The target is an SRPBCC domain-containing protein from Roseobacteraceae.

Target sequence: MTKPDFAMKIYIRCTQDALWDALSDPDSMAAYHFMCNSVQGEAVEGGTLTWLLPDGNPLLTQRPTSVVPKTRIEATFEPHFFGPDAPASRMAFLIEPQGDMCKLTIEHYDLAKGQDGVAEGWARMASSLKSWLETGTAMKSSM

Starting nanobody, numbered sequentially along the chain: EVQLVESGGGVVQPGGSLRLSCVASRIISPYARMAWYRQTPGNQRDWLATIISRILTGYADSVKGRFTVSRDNAKNTVYLQMNSLRPEDTALYYCRDESKGYWGQGTLVTVSS

Predicted complex (target, then binder):
């Protein structure tokens, strides 16, 4: 098992079911993501998720490779915001319930040279997700 | 039809700095993928940096830590701040709208001892 190139942990005052739904439902994803307003596809093994910017251009594509309901999603991470030959990487979400909160771990693997900007993206996504689950209000980026 | 015009190139000593500008002729989407490339004679254009909005950036290893891409959407301008310049950074520098495939005409940077 390799170590991730990036990892973060956050705590969200929500149920495990609510966090799972947020991380697996494209409509929820579009609601809380800091830049994208549409997500197409399904969060199932062998499926494809395409995250779309407000102008209709894709930000990234994910292809789930392992889905353990309520607990874990692993997927490829195919960004559209690096150079023309940017290789795919891999990511994982892990949910651990802790009383009235959930711990969300985000891990990122196989980051190619020049792709360390994903860390800022994860930080913004996680911040908006937490705000949305706890208050109903996402933290969308201004343009 | 967006025209991209680079400026800010010139001659600078090793260790020096330059800031390149790329001005678009029309308003471009703040979500457009904007990038900088450079080219030496006889070689393909090399990707250097990409920016989406003002938030998401990526850099080639050869320039990471020395170059910074930024944008000012109100001015339709993308910047490349180049620090700690080396003779091997001598090249024609191009701005590109990756979302639409438009290229600028380039601005020459010469780093000479």
């Amino acid at each position: 098992m390799t170590k991730p190139d990036f990892a973060m942990k956050i705590y969200i005052r929500c149920t495990q079911d609510a966090l799972w739904d947020a991380l697996s439902d494209p409509d929820s994803m579009a609601a809380y993501h800091f830049m994208c307003n549409s997500v197409q596809g399904e969060a199932v093994e062998g499926g494809t998720l395409t995250w779309l910017l407000p102008d209709g251009n894709p930000l990234l594509t994910q292809r789930p490779t392992s889905v353990v309901p309520k607990t874990r999603i692993e997927a490829t991470f195919e960004p559209h915001f690096f150079g023309p030959d940017a290789p795919a990487s891999r990511m994982a979400f892990l949910i651990e319930p802790q009383g009235d909160m959930c711990k969300l771990t985000i891990e990122h693997y196989d980051l190619a040279k020049g792709q360390d900007g994903v860390a800022e993206g994860w930080a913004r996504m996680a911040s908006s997700l937490k705000s949305w689950l706890e208050t109903g209000t996402a933290m969308k980026s201004s343009m | 039809e967006v025209q991209l015009v680079e400026s800010g190139g010139g001659v600078v000593q090793p260790g020096g700095s330059l800031r390149l500008s790329c001005v678009a002729s029309r308003i471009i989407s703040p979500y457009a993928r904007m990038a900088w490339y450079r080219q030496t004679p006889g070689n393909q254009r090399d990707w250097l940096a990409t920016i989406i909005s003002r938030i998401l950036t990526g850099y080639a290893d050869s320039v990471k830590g020395r170059f910074t891409v930024s944008r000012d959407n109100a001015k339709n301008t993308v910047y490349l701040q180049m620090n700690s310049l080396r003779p091997e950074d001598t090249a024609l520098y191009y701005c590109r709208d990756e979302s639409k495939g438009y290229w600028g005409q380039g601005t020459l940077v010469t780093v000479s001892s």

Every structure and binding outcome here is a prediction, and none has been measured.

We begin with the starting nanobody as the baseline and make two mutations in CDR1: asparagine in place of Ser29 and lysine in place of Tyr31. The serine hydrogen-bonds to the target's Asp55, and the tyrosine lies against its Met35, Leu53 and Pro54. Computed binding goes down, and no reliable pose emerges. Lysine may be a poor substitute for a ring on this hydrophobic patch, though either mutation could be responsible.

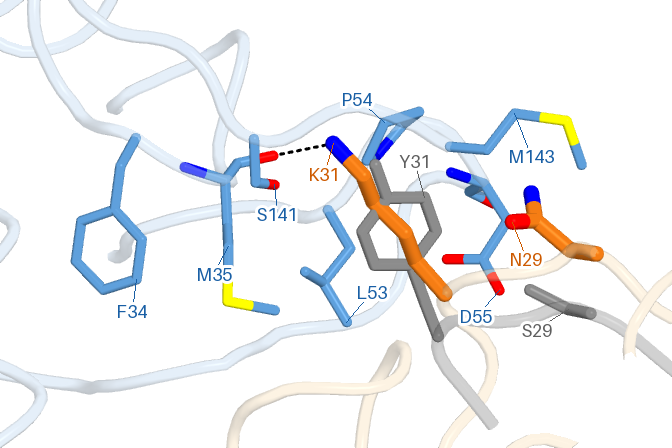
Lys31 and Asn29 near the target's Met35, Leu53, Pro54 and Asp55, with old side chains gray, new ones orange and target residues blue. Each close-up shows one of several predicted models, with close polar atoms joined by dashes; a bond that most other predictions lack is treated as absent in the text.

Now we put histidine in place of Ser29, the partner of the target's Asp55. Predicted affinity is about the same, so the baseline stays. Histidine rests against the target's Pro54 and Asp55, and that packing may make up for the lost hydrogen bond.

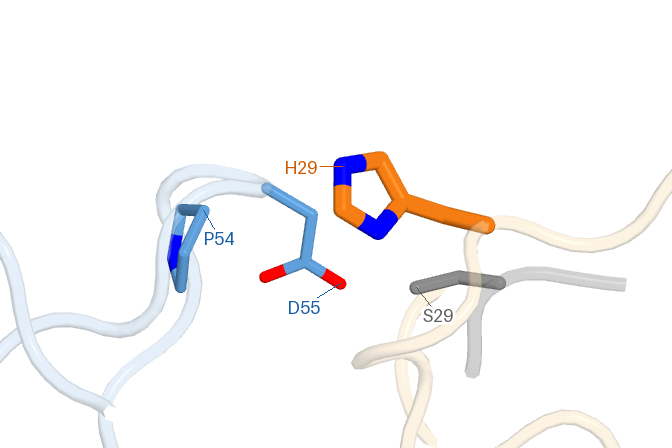
Histidine in place of Ser29, beside the target's Pro54 and Asp55.

In CDR2, we try histidine in place of Arg54 and serine in place of Leu56. The arginine only grazes the target's Ser142 and Met143, while the leucine contacts its Met35. Computed binding holds level, and neither mutation is kept. His54 stays peripheral, Ser56 meets the target's Phe81, and nearby contacts reshuffle with gains and losses that seem to cancel.

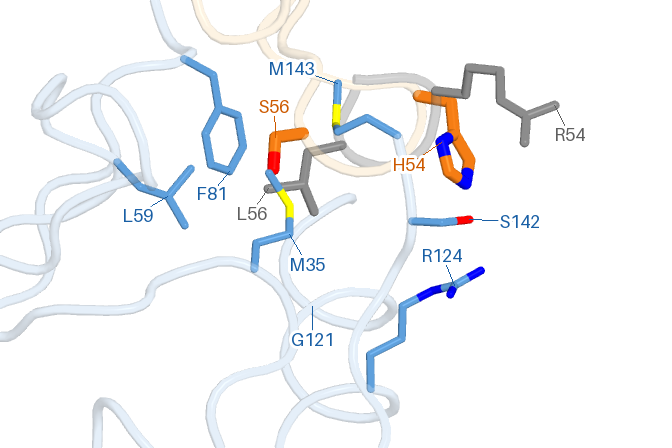
Ser56 and His54, with the target's Met35, Phe81 and Arg124.

Back in CDR1, we have lysine in place of Pro30, which sits against the target's Met143, and serine in place of Ala32, which skims its Asp55. Expected affinity hardly moves, and the baseline stands. Both new residues make the same contacts as the old, suggesting some tolerance here.

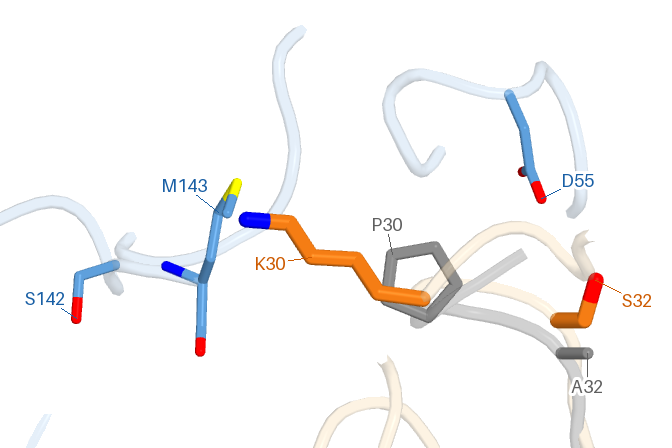
Lys30 and Ser32, with the target's Asp55 and Met143.

Next comes arginine in place of Ser53, a CDR2 residue in light contact with the target's Met35 and Ser142. This is expected to reduce affinity. The complex cannot be modelled with confidence, perhaps because a long, charged side chain does not fit where serine did.

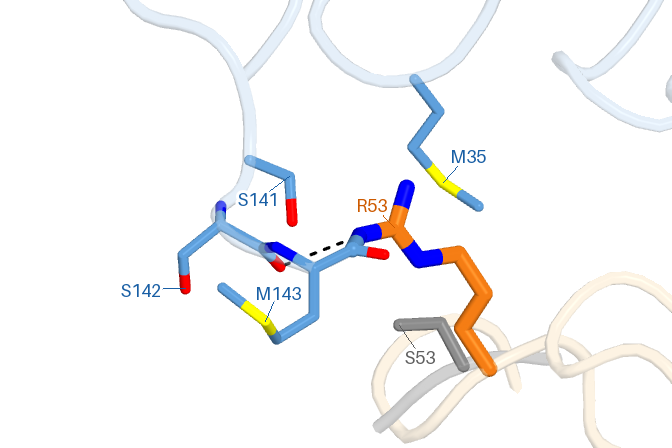
Arginine in place of Ser53, near the target's Met35 and Ser142.

Further along CDR2, we put arginine in place of Gly58 and tryptophan in place of Tyr59. The glycine brushes the target's Phe82 and Gly114, and the tyrosine shares a backbone hydrogen bond with that Gly114. Computed binding goes down, with no dependable pose. Added bulk may keep the backbones apart, but we cannot tell which mutation matters.

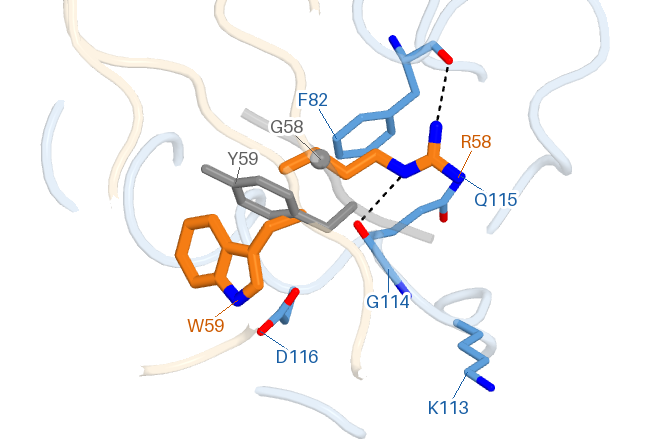
Arg58 and Trp59, with the target's Phe82 and Gly114.

Consider methionine in place of Arg54 and phenylalanine in place of Leu56. The arginine lies at the fringe, by the target's Ser142 and Met143, and the leucine touches its Met35. The pair is expected to enhance affinity and becomes the baseline. Met54 remains marginal, but Phe56 reaches the target's Phe34, Met35, Leu59 and Phe81, while the binder's Ile52 and Ser53 settle onto the same patch. An aromatic ring filling this hydrophobic site is the likely explanation, although it is not tested alone.

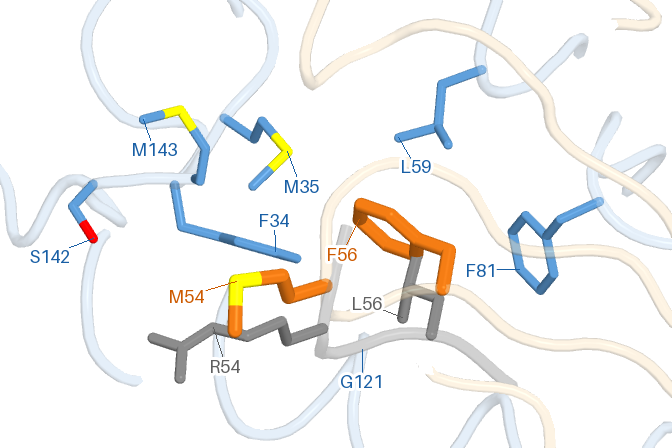
Phe56 and Met54, with the target's Phe34, Met35, Leu59, Phe81 and Met143.

On that baseline, we place arginine in place of Tyr31 and tryptophan in place of Ile52. The tyrosine covers the target's Met35, Leu53, Pro54 and Asp55, and the isoleucine meets its Leu59 and Phe81. Computed binding goes down sharply, and the pose becomes uncertain. A charge on a largely nonpolar surface, an oversized ring in a snug site, or both could be the cause.

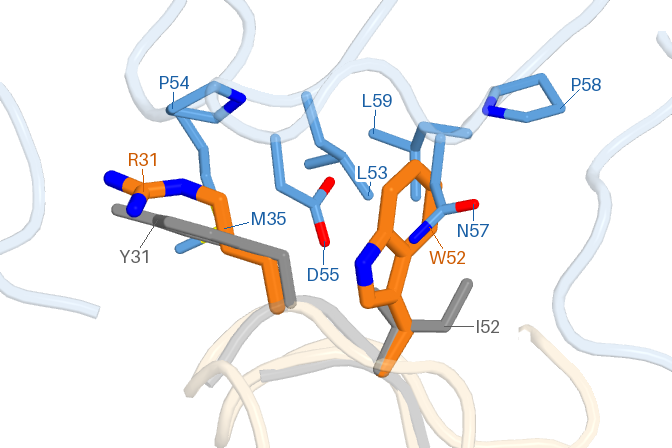
Arg31 and Trp52 laid onto the earlier design's pose, near the target's Met35, Leu53, Pro54 and Leu59.

Here we have leucine in place of Ala32, which lightly touches the target's Asp55 and Asn57. The mutation is expected to reduce affinity. Leucine adds no real contact, and the binder's Ser29 stops packing against the target's Asp55. The larger hydrophobic side chain may nudge CDR1 away from this polar loop.

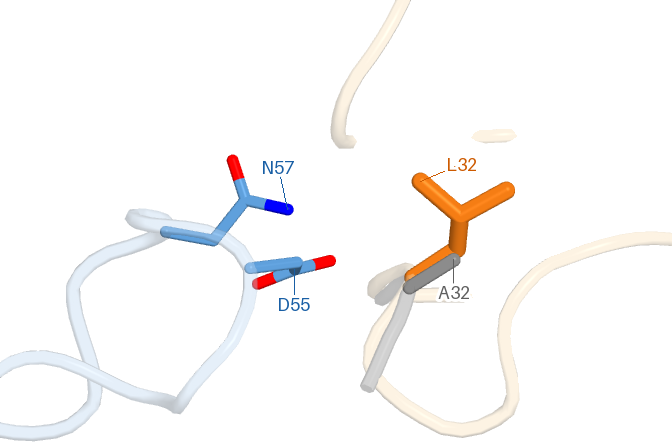
Leucine in place of Ala32, beside the target's Asp55 and Asn57.

One position along, we put serine in place of Arg33. The arginine lies against the target's His80 and hydrogen-bonds to its backbone. Computed binding goes up, and Ser33 joins the baseline. Serine scarcely reaches that histidine, so the contacts do not explain the gain. Possibly, confining a long, charged side chain costs more than its hydrogen bond repays.

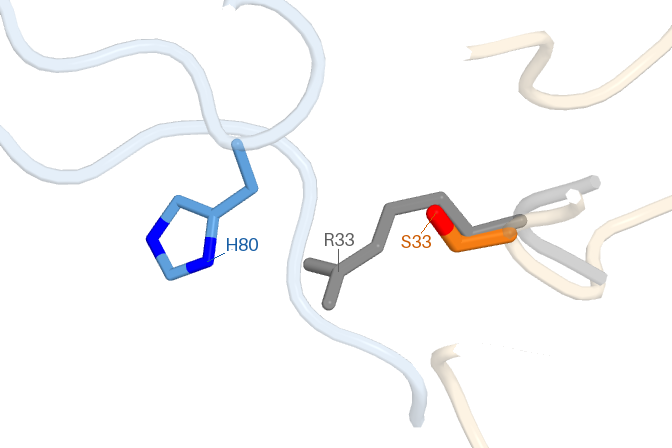
Serine in place of Arg33, beside the target's His80.

Returning to CDR2, we try leucine in place of Thr50, which rests on the target's Phe81, and phenylalanine in place of Tyr59, now only just in touch with its Gly114. Predicted affinity falls steeply, and no trustworthy pose is found. Leucine may crowd the target's ring, or the tyrosine hydroxyl may have a role that the contacts do not show.

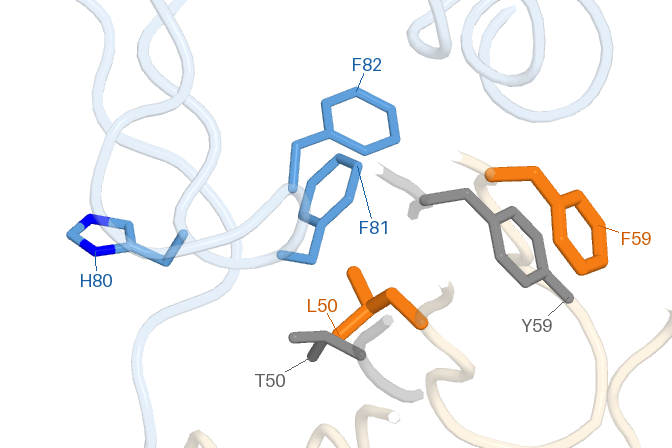
Leu50 and Phe59, with the target's His80, Phe81 and Phe82.

The next design has isoleucine in place of Thr57 in CDR2 and asparagine in place of Ser99 in CDR3. The threonine skims the target's Phe81 and Phe82, and the serine hydrogen-bonds to its Asn57. Computed binding goes up a great deal, and both mutations enter the baseline. Asn99 keeps the hydrogen bond and adds packing, Ile57 remains a light contact, and the binder's Lys64 gains a hydrogen bond to the backbone of the target's Gly114. The longer amide may fit its partner better, and isoleucine may suit its aromatic neighbors, but we cannot divide the credit.

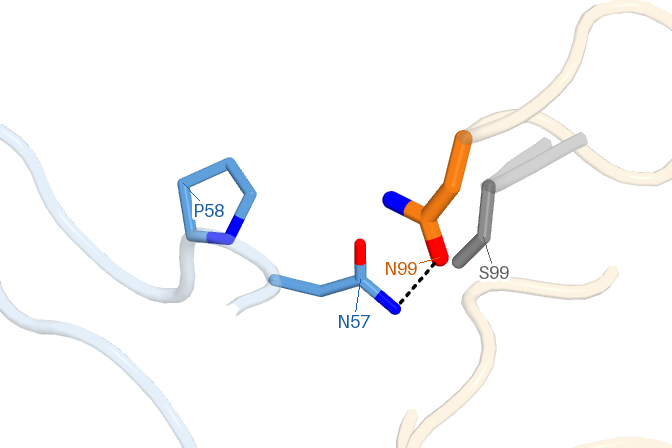
Asparagine in place of Ser99, with the target's Asn57 and Pro58.

Now take serine in place of Gly58, whose backbone at this stage hydrogen-bonds to that of the target's Phe81. We see computed binding go down. Serine still bonds to that backbone and packs against the target's Phe81 and Phe82, but the binder's Lys64 loses its hydrogen bond to the target's Gly114. Even a small side chain seems to disturb this close approach.

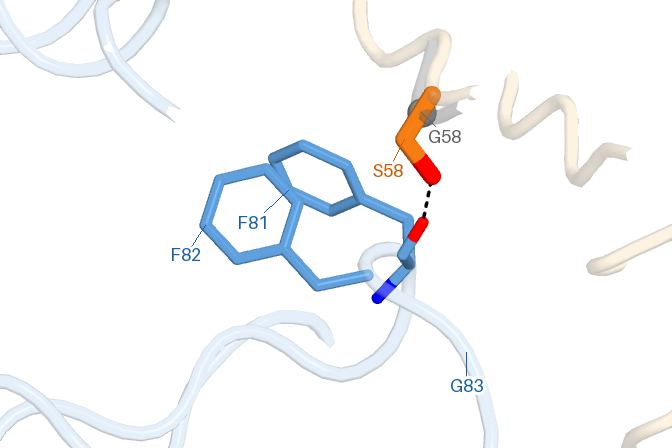
Serine in place of Gly58, with the target's Phe81, Phe82 and Gly83.

We then combine lysine in place of Tyr31 with methionine in place of Gly58. The tyrosine spans the target's Met35, Leu53, Pro54, Asp55 and Met143, and the glycine pairs with the backbone of its Phe81. This is expected to reduce affinity greatly, and the pose is unresolved. Both mutations are suspects, since one removes a broad ring contact and the other adds bulk where even serine is unfavorable.

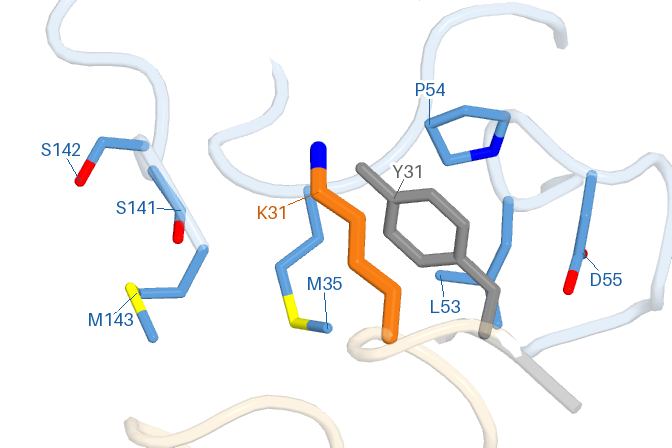
Lysine in place of Tyr31, near the target's Met35, Leu53, Pro54, Asp55 and Met143.

Next we put valine in place of both Ala32 and Ile52. The alanine brushes the target's Asp55 and Asn57, while the isoleucine packs against its Leu59 and Phe81. Computed binding goes down. Val32 gains nothing, Val52 makes only faint contact, and the binder's Gly58 loses its backbone hydrogen bond. Valine may be too short at 52, too bulky at 32, or both.

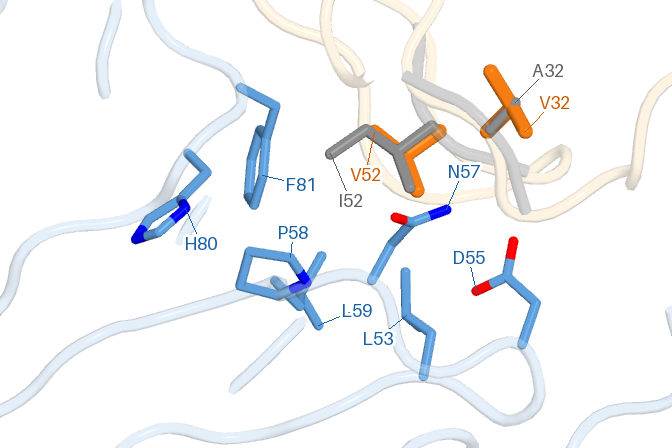
Val52 and Val32, with the target's Asp55, Asn57, Leu59 and Phe81.

Another design carries tryptophan in place of Tyr31 and tyrosine in place of Ile57. Tyr31 covers the target's Met35, Leu53, Pro54, Asp55 and Met143, and Ile57 grazes its Phe81 and Phe82. The pair is expected to reduce affinity. Trp31 keeps most of its patch but misses the target's Met143, Tyr57 stays peripheral, and the binder's Lys64 loses its hydrogen bond. The larger side chains apparently add no useful packing.

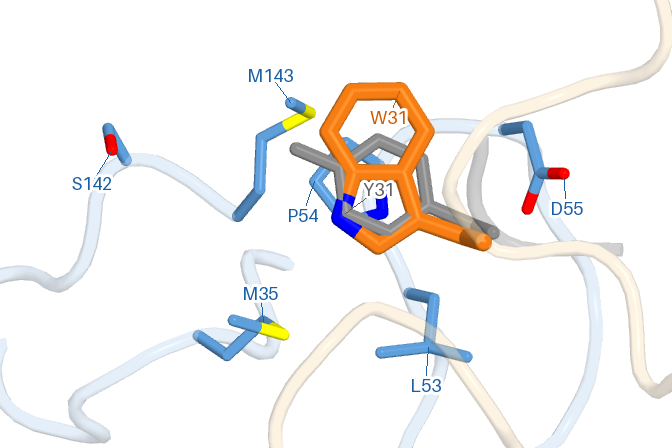
Tryptophan in place of Tyr31, with the target's Met35, Leu53, Pro54, Asp55 and Met143.

We also try glycine in place of Ser29 and arginine in place of Met54. The serine packs and hydrogen-bonds with the target's Asp55, while the methionine just reaches its Met143. Predicted affinity drops. Gly29 holds no lasting contact, Arg54 sits at the edge, and the hydrogen bond from the binder's Lys64 disappears. Losing the serine's grip is a plausible cause, though the arginine may contribute.

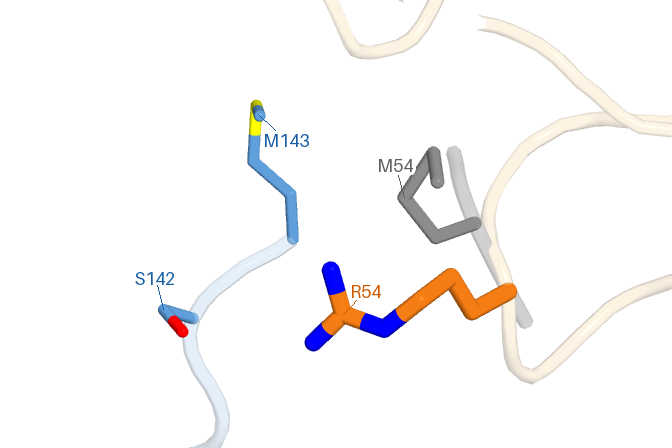
Arginine in place of Met54, beside the target's Ser142 and Met143.

Now we restore two starting residues, with leucine in place of Phe56 and threonine in place of Ile57. The phenylalanine contacts the target's Phe34, Met35, Leu59 and Phe81, and the isoleucine skims its Phe81 and Phe82. Computed binding goes down by a wide margin. Leu56 retains only the target's Phe34 and Met35, and Thr57 shifts toward its Gly117. The binder's Ile52, Ser53 and Gly58 each lose a contact too, which suggests that the two replaced residues help seat the whole loop.

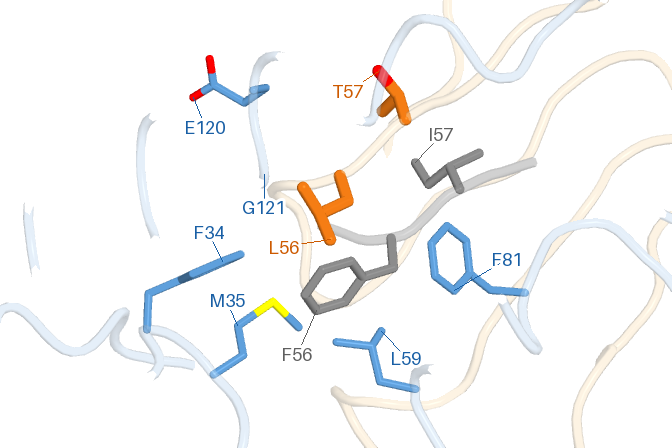
Leu56 and Thr57, with the target's Phe34, Met35, Leu59 and Phe81.

The best design overall is therefore the baseline carrying Ser33, Met54, Phe56, Ile57 and Asn99. Its interface is modelled with confidence, and it is predicted to bind far better than the starting nanobody.

Final sequence: EVQLVESGGGVVQPGGSLRLSCVASRIISPYASMAWYRQTPGNQRDWLATIISMIFIGYADSVKGRFTVSRDNAKNTVYLQMNSLRPEDTALYYCRDENKGYWGQGTLVTVSS

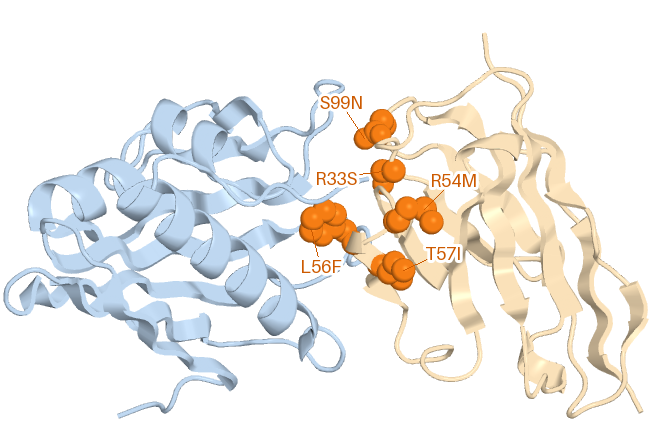
The final complex, with the target pale blue, the binder pale orange and the side chains that differ from the start as orange spheres.

So what does this target want? The predictions favor hydrophobic packing on its Phe34, Met35, Leu59 and Phe81, supplied by phenylalanine at binder position 56 and isoleucine at 52, with Thr50 and a small Ser53 alongside and Ile57 nearby. They favor tyrosine at 31 across the target's Met35, Leu53 and Pro54, while the framework's Trp47, never varied here, covers the target's Phe82, Gly83 and Pro84.

Around that core, the favored contacts are polar. The binder's Ser29 meets the target's Asp55, where histidine also serves, and its Asn99 meets the target's Asn57. Its Gly58 pairs with the backbone of the target's Phe81, and its Lys64 hydrogen-bonds to the target's Gly114 and forms a salt bridge with Asp116.

On the binder, the predictions argue against arginine at 33 or 53, leucine at 32 and even a small side chain at 58. Designs with a positive charge at 31, a resized residue at 52 or a replacement for Tyr59 also fare worse, though always alongside another mutation. Overall, the models favor filling the hydrophobic patch while keeping the residues at 32, 33, 53 and 58 small.